Researcher: This site on the bacterial UPF0235 protein Lepil_0373 mixes greasy side chains, strand backbone and an acidic loop. How can a nanobody cover the grease while satisfying the polar groups?

The target: MRRYSVHVKPKSSKQGVHVLEDGTLEVRVHSPPEDGKANAELIETLARHLGVKRRHVSIVSGETARHKIIEVSDV

The starting nanobody: QVQLVESGGGLVQAGGSLRLSCTASGRTSSIDQLAWFRQAPGKEREFLATVLWINDVAYYMDSVKGRFTISRDKGKNTVYLQMDSLKPEDTAVYYCTAMDYTYGPNYYWGQGTQVTVSS

Computed backbone of the complex, before any changes:
């Protein structure tokens, strides 16, 4: 089981995963931040990027914040 | 606690290469991520690169992308930094860093290894 520090950038024109100046992953998503839309897209984007199924990716801290801790279970 | 030991620093001519290594020991089961930082004289510590444990995908800051390669030994808690096409501006103390995100970001630092690039 691994954890990642993630900063979500909503309303982006391109999805992607990048790194910030402190080693935090910046995840760019199309969705707006409202109504959990960015969180749902974040989970799907990370799962695809890490090569794991969506059910193995969860937000364990910062669900309503742009800075989040994401937990990824080993398959 | 986590202990980190860097090695491989030294003096090298511009355009040359060095390979740094770092081994983590102690309570390593809490380590989520390994990374390299550096600090040049008079500057703040700068993040360079990290590699993800789960899939070995590497991320780089633009300043080193294309010249530096981070990798790890899957059987050990060891990370490497291959530095090619070195420039005088790469002169710095290089730090291995372990990150534990269990209760928010916690960073563990090695003592550093000096890299000096002469023109």
């Amino acid at each position: 089981m691994r954890r990642y520090s993630v900063h979500v950038k909503p309303k982006s024109s391109k999805q992607g995963v990048h790194v910030l100046e402190d080693g935090t992953l910046e995840v760019r998503v199309h969705s707006p931040p409202e109504d959990g839309k960015a969180n749902a897209e974040l989970i799907e984007t990370l799962a695809r990027h890490l090569g794991v199924k969506r059910r193995h990716v969860s937000i364990v801290s910062g669900e309503t914040a742009r800075h989040k801790i994401i937990e990824v279970s080993d398959v | 606690q986590v202990q980190l030991v860097e090695s491989g620093g030294g003096l090298v001519q511009a355009g040359g290469s060095l390979r740094l290594s770092c081994t983590a020991s102690g309570r390593t089961s809490s380590i989520d991520q390994l990374a390299w930082f550096r600090q040049a004289p008079g500057k703040e510590r700068e993040f360079l690169a990290t590699v993800l444990w789960i899939n070995d995908v590497a991320y780089y800051m633009d300043s080193v992308k294309g010249r530096f390669t981070i990798s790890r030994d899957k059987g050990k808690n060891t990370v490497y930094l291959q530095m090619d096409s070195l420039k005088p501006e790469d002169t710095a103390v290089y730090y291995c860093t372990a990150m534990d995100y269990t209760y928010g970001p916690n960073y563990y630092w090695g003592q550093g290894t000096q890299v000096t690039v002469s023109s």

Modeller: Every structure and binding effect here is computed, not measured. Numbering runs sequentially along each chain, and residues are the nanobody's unless assigned to the target.

Researcher: Leu52 rests on target Tyr4 and Leu25, while Met99 grazes target Asp22 and Gly23. What about glycine in place of Leu52 and phenylalanine in place of Met99?

Modeller: That variant scores far below the start, with no reliable pose. Lost leucine packing or added phenylalanine bulk could be responsible.

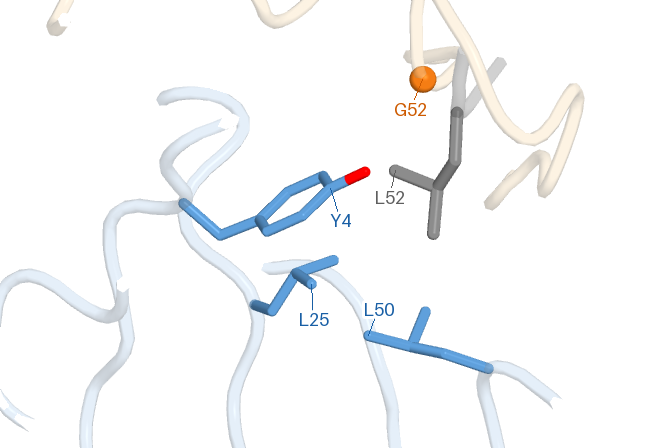
Glycine in place of Leu52, overlaid on the earlier pose (old side chain gray, new orange), with target Tyr4, Leu25 and Leu50 in blue. In every panel, a dashed line is a polar contact in that particular model; the text counts only contacts that most of the models share.

Researcher: Lysine in place of both Asn55 and Pro105? Asn55 touches target Leu50 and hydrogen-bonds to target His49's backbone; Pro105 has no steady partner.

Modeller: This scores above the start and becomes the current lead. Lys55 only brushes the target, but Lys105 forms a salt bridge with target Asp22 and hydrogen-bonds to target Thr24. Positive charge plausibly suits that acidic loop.

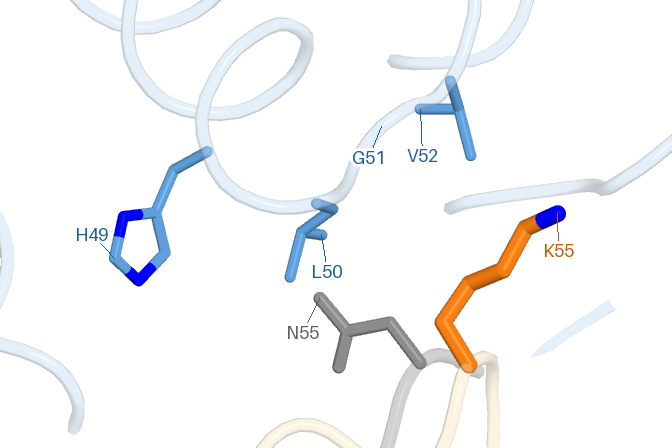
Lysine in place of Asn55, near target His49, Leu50 and Gly51.

Researcher: Histidine in place of Ser29 and Tyr107, with lysine in place of Asp32? These bond to target backbone at Arg2, Asp22 and Arg3, respectively.

Modeller: A far poorer predicted binder, lacking a dependable pose. Lys32 may repel the target's arginines.

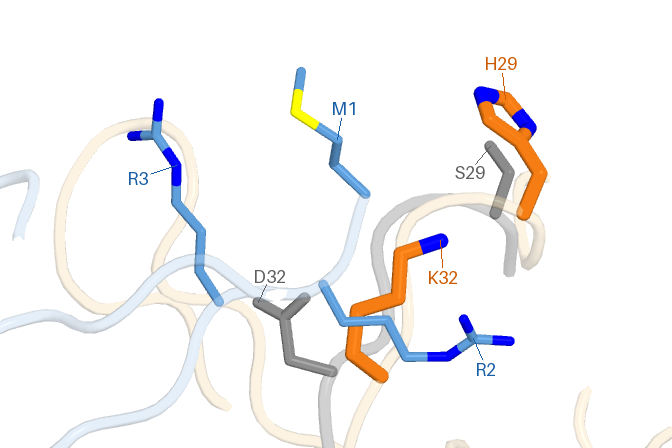
Lysine in place of Asp32 and histidine in place of Ser29, near target Arg2 and Arg3.

Researcher: Trp53 lies against target Arg2, and Val57 against target Leu50. Valine in place of Trp53 and tyrosine in place of Val57?

Modeller: The pair scores above the current lead and is kept. Val53 still meets target Arg2, while Tyr57 covers target His49 and Leu50 and bonds to the former's backbone. Asp32 gains a backbone bond to target Tyr4. Fuller coverage of the helix may help.

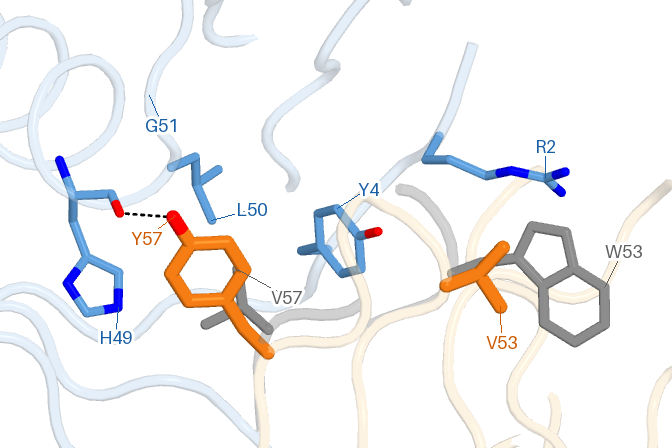
Tyrosine in place of Val57 and valine in place of Trp53, near target Arg2, His49 and Leu50.

Researcher: Proline in place of both Val53, on target Arg2, and Thr102, whose backbone bonds to target Arg3?

Modeller: It scores far below the current lead. The nanobody shifts, gaining other contacts but losing backbone bonds to both arginines. Proline, rigid and without an amide hydrogen, probably disrupts that pairing.

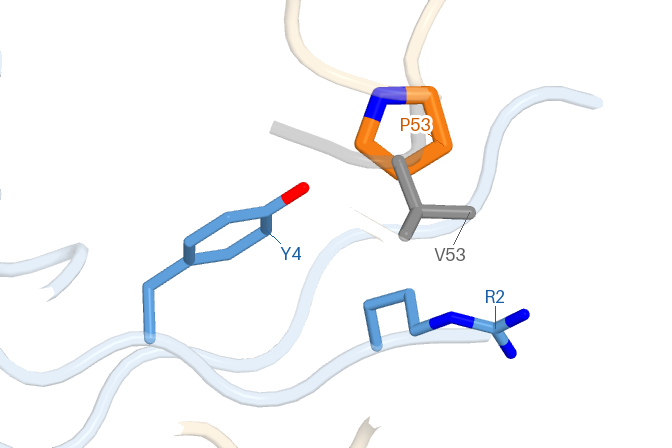
Proline in place of Val53, near target Arg2 and Tyr4.

Researcher: Threonine in place of Leu52, on target Tyr4 and Leu25, and aspartate in place of Tyr107, bonded to target Asp22's backbone?

Modeller: Predicted binding is far poorer, and no convincing pose emerges. Threonine offers less greasy surface, and aspartate may repel the acidic loop.

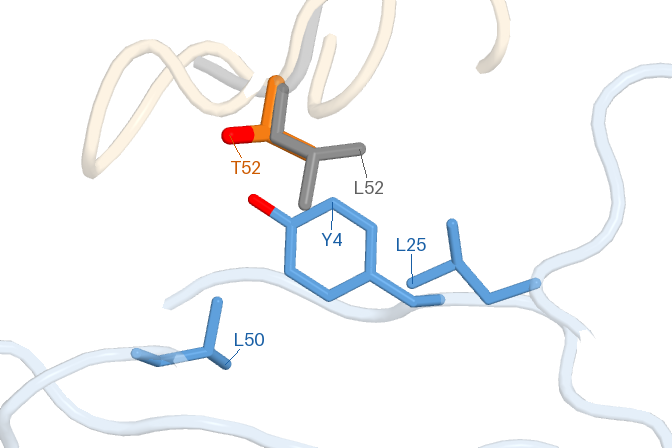
Threonine in place of Leu52, overlaid on the earlier pose near target Tyr4 and Leu25.

Researcher: Glutamine in place of Ile31 and Tyr59, with valine in place of Ile54? Ile31's backbone bonds to target Arg2, Ile54 contacts target Tyr4 and Val72, and Tyr59 spans target Val17, Val19, Leu25 and His49.

Modeller: The variant scores far below the current lead. Gln31 disengages, Val54 moves to target Arg2, and Gln59 bonds to target His18 and Val19. Those bonds may not repay the lost packing.

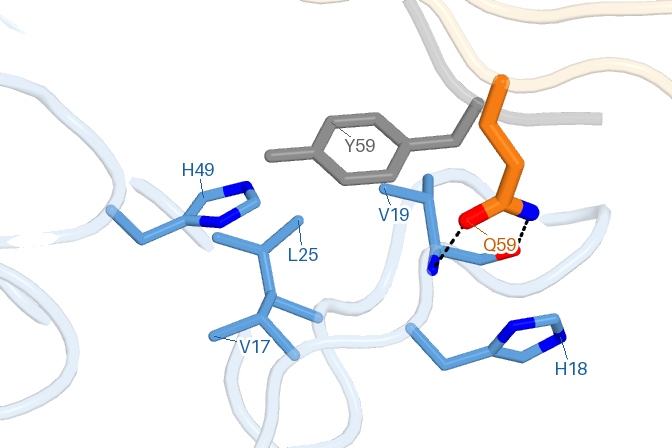
Glutamine in place of Tyr59, near target His18, Val19 and His49.

Researcher: Tryptophan in place of Ile31 and glutamine in place of Val53, both contacting target Arg2, plus serine in place of that broadly packed Tyr59?

Modeller: A poorer predicted binder. Gln53 keeps its contact, Trp31 has no steady one, and Ser59 reaches only target Val19. Serine is probably too small for this patch.

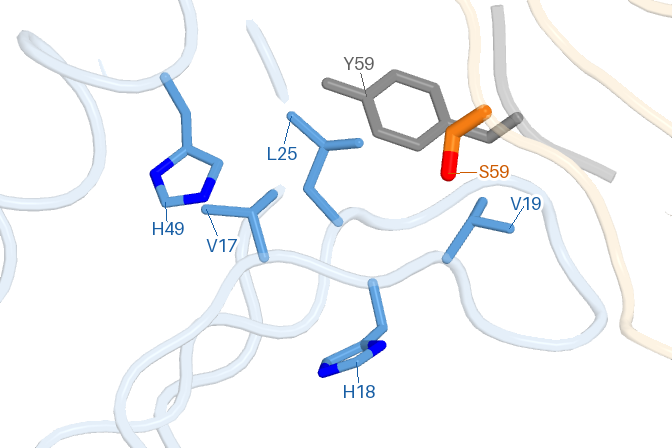
Serine in place of Tyr59, near target Val19, Leu25 and His49.

Researcher: Tyr101 lies across target Arg3, Tyr4 and Ser5. What about tryptophan in place of Tyr101, threonine in place of Ile31 (on target Arg2) and alanine in place of Ile54 (on target Tyr4 and Val72)?

Modeller: That scores below the current lead. Thr31 and Trp101 preserve the old contacts, but Ala54 trades its partners for target Arg2, possibly the costly change.

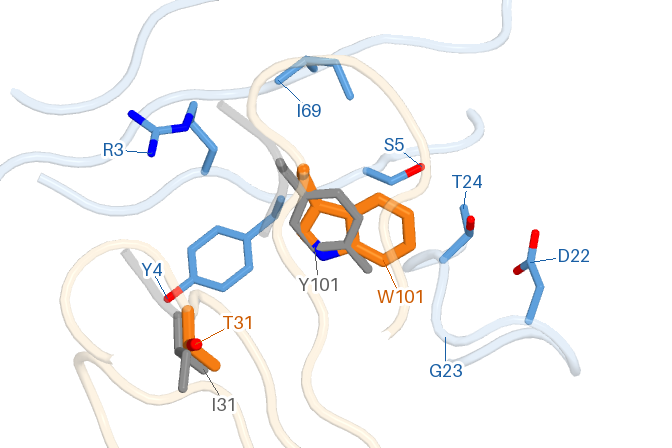
Tryptophan in place of Tyr101 and threonine in place of Ile31, near target Arg3, Tyr4 and Ser5.

Researcher: Leucine in place of Tyr101, on that same strand, and tyrosine in place of Lys105, partner of target Asp22 and Thr24?

Modeller: The result is a far poorer predicted binder with uncertain placement. Losing either the ring at 101 or the salt bridge could explain it.

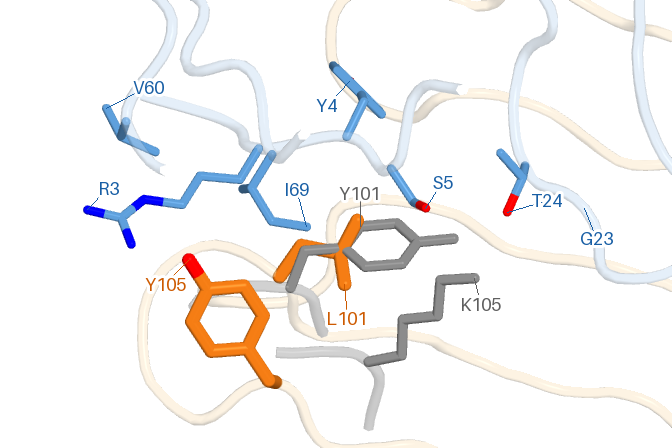
Leucine in place of Tyr101 and tyrosine in place of Lys105, overlaid on the earlier pose near target Tyr4 and Thr24.

Researcher: Glutamine in place of both Lys55, now bonded to target Gly51's backbone, and the strand-covering Tyr101?

Modeller: With no trustworthy pose, it scores far below the current lead. Flexible, polar glutamine probably cannot stand in for a flat ring.

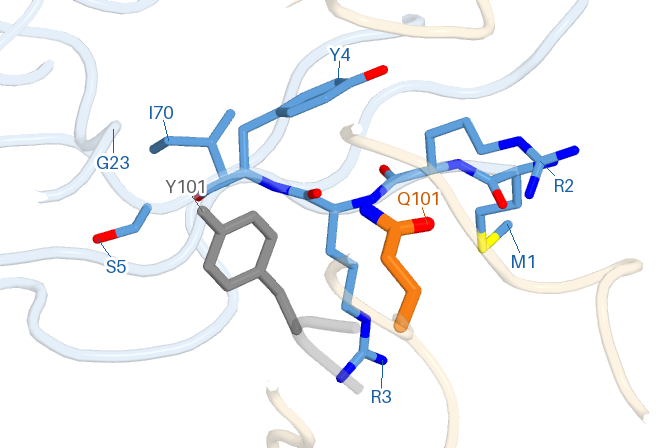
Glutamine in place of Tyr101, overlaid on the earlier pose near target Arg3, Tyr4 and Ser5.

Researcher: Lysine in place of Gln33, bonded to target Gly23's backbone, and leucine in place of Tyr57, on target His49 and Leu50?

Modeller: This scores far below, and its pose is unresolved. Lysine may bury a charge, and leucine's side chain cannot hydrogen-bond.

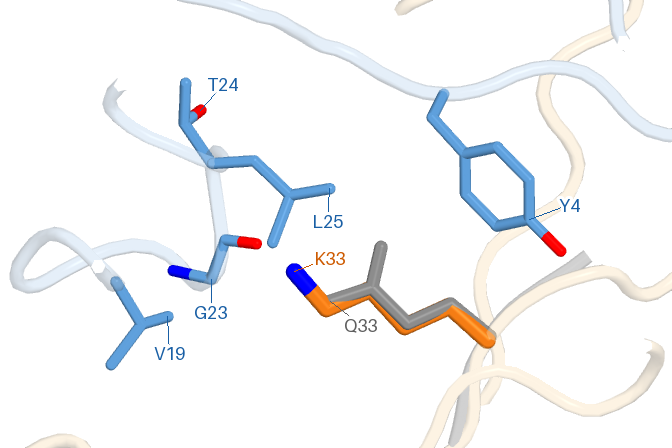
Lysine in place of Gln33, overlaid on the earlier pose near target Gly23 and Leu25.

Researcher: Tyrosine in place of Leu52, on target Tyr4 and Leu25, and phenylalanine in place of Tyr59, which hydrogen-bonds to target His49?

Modeller: A far poorer predicted binder, without a credible pose. Crowding at 52 or the missing hydroxyl at 59 might be why.

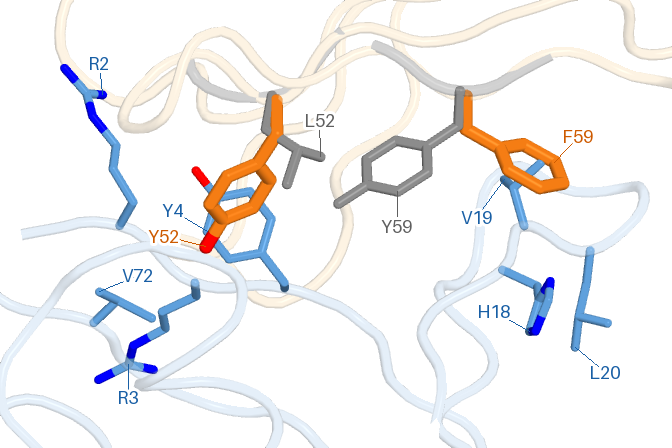
Phenylalanine in place of Tyr59 and tyrosine in place of Leu52, overlaid on the earlier pose near target Tyr4 and Val19.

Researcher: Threonine in place of Ala58, serine in place of Thr102 and histidine in place of Asn106? Only Thr102 has a steady contact, a backbone bond to target Arg3.

Modeller: It scores above the current lead and replaces it. Ser102 keeps that bond, and the others remain unengaged. Elsewhere, Val53 gains a backbone bond to target Tyr4, and Gln33 and Thr50 add packing, while Lys55, Tyr57 and Tyr59 shed some contacts. The mutated residues' own contacts don't explain the gain.

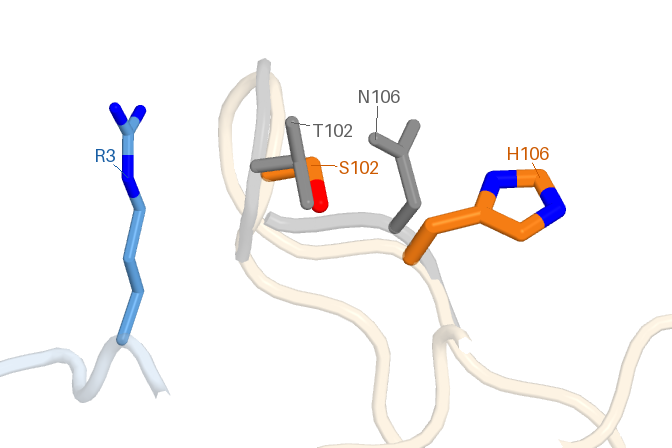
Serine in place of Thr102 and histidine in place of Asn106, with target Arg3.

Researcher: Aspartate in place of Ser29, backbone-bonded to target Arg2, and phenylalanine in place of Tyr101, on target Arg3 through Ser5?

Modeller: It scores about level with the current lead, which stays. Both positions retain their contacts, suggesting that the hydroxyl is dispensable.

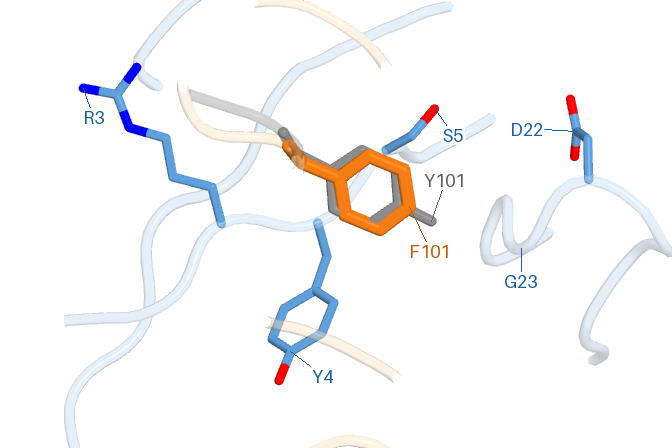
Phenylalanine in place of Tyr101, near target Arg3, Tyr4 and Ser5.

Researcher: Glutamine in place of Leu52, with proline in place of Tyr57 and Tyr101? Leu52 and Tyr101 both touch target Tyr4; Tyr57 covers target His49 and Leu50.

Modeller: That variant scores far below, with no reliable placement, probably because so much packing surface disappears.

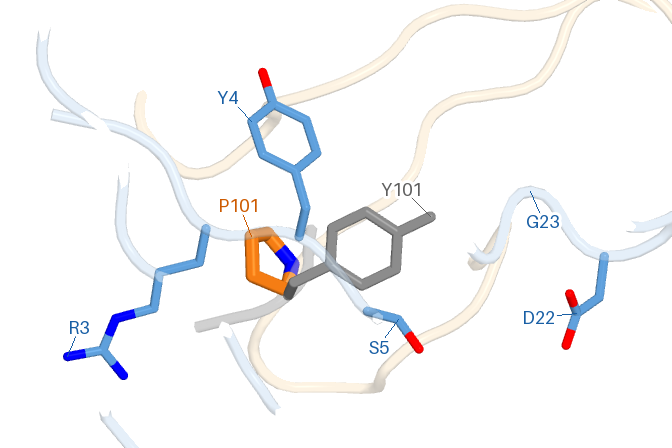
Proline in place of Tyr101, overlaid on the earlier pose near target Arg3, Tyr4 and Ser5.

Researcher: Aspartate in place of Ser29, on target Arg2, with serine in place of Tyr103, which has no steady partner?

Modeller: Predicted binding is about unchanged, and neither mutation is kept. Asp29 retains the backbone bond and Ser103 stays free, so these side chains seem to matter little.

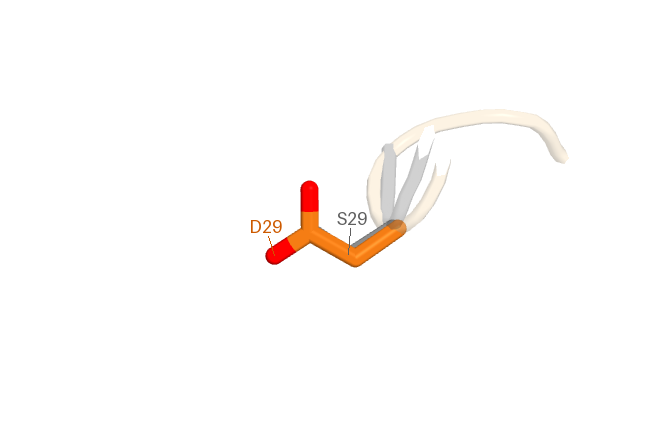
Aspartate in place of Ser29, with no target residue close enough to draw.

Researcher: Which design is best overall?

Modeller: The one carrying Val53, Lys55, Tyr57, Thr58, Ser102, Lys105 and His106. It is a far better predicted binder than the start, with a confidently modelled interface.

Its sequence: QVQLVESGGGLVQAGGSLRLSCTASGRTSSIDQLAWFRQAPGKEREFLATVLVIKDYTYYMDSVKGRFTISRDKGKNTVYLQMDSLKPEDTAVYYCTAMDYSYGKHYYWGQGTQVTVSS

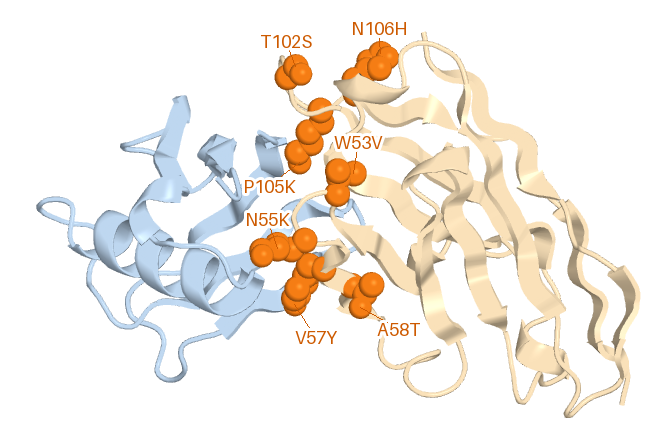
The final complex, target pale blue and nanobody pale orange, with changed side chains as orange spheres.

Researcher: What does this target want from a binder?

Modeller: Mutations came in groups, so individual preferences are inferred. The predictions favor backbone hydrogen bonds to target Arg2 through Tyr4, from positions 29, 31, 32, 53, 54 and 102. For packing, they favor leucine at 52, isoleucine at 54, an aromatic ring at 101, and tyrosines at 57 and 59 against the target's helix and Val19. At the acidic loop, they favor positive Lys105, alongside hydrogen-bonding Gln33 and Tyr107 and the packing of Phe47. They disfavor prolines at the interface, smaller, polar or bulkier replacements for Leu52, and charges that match nearby target charges.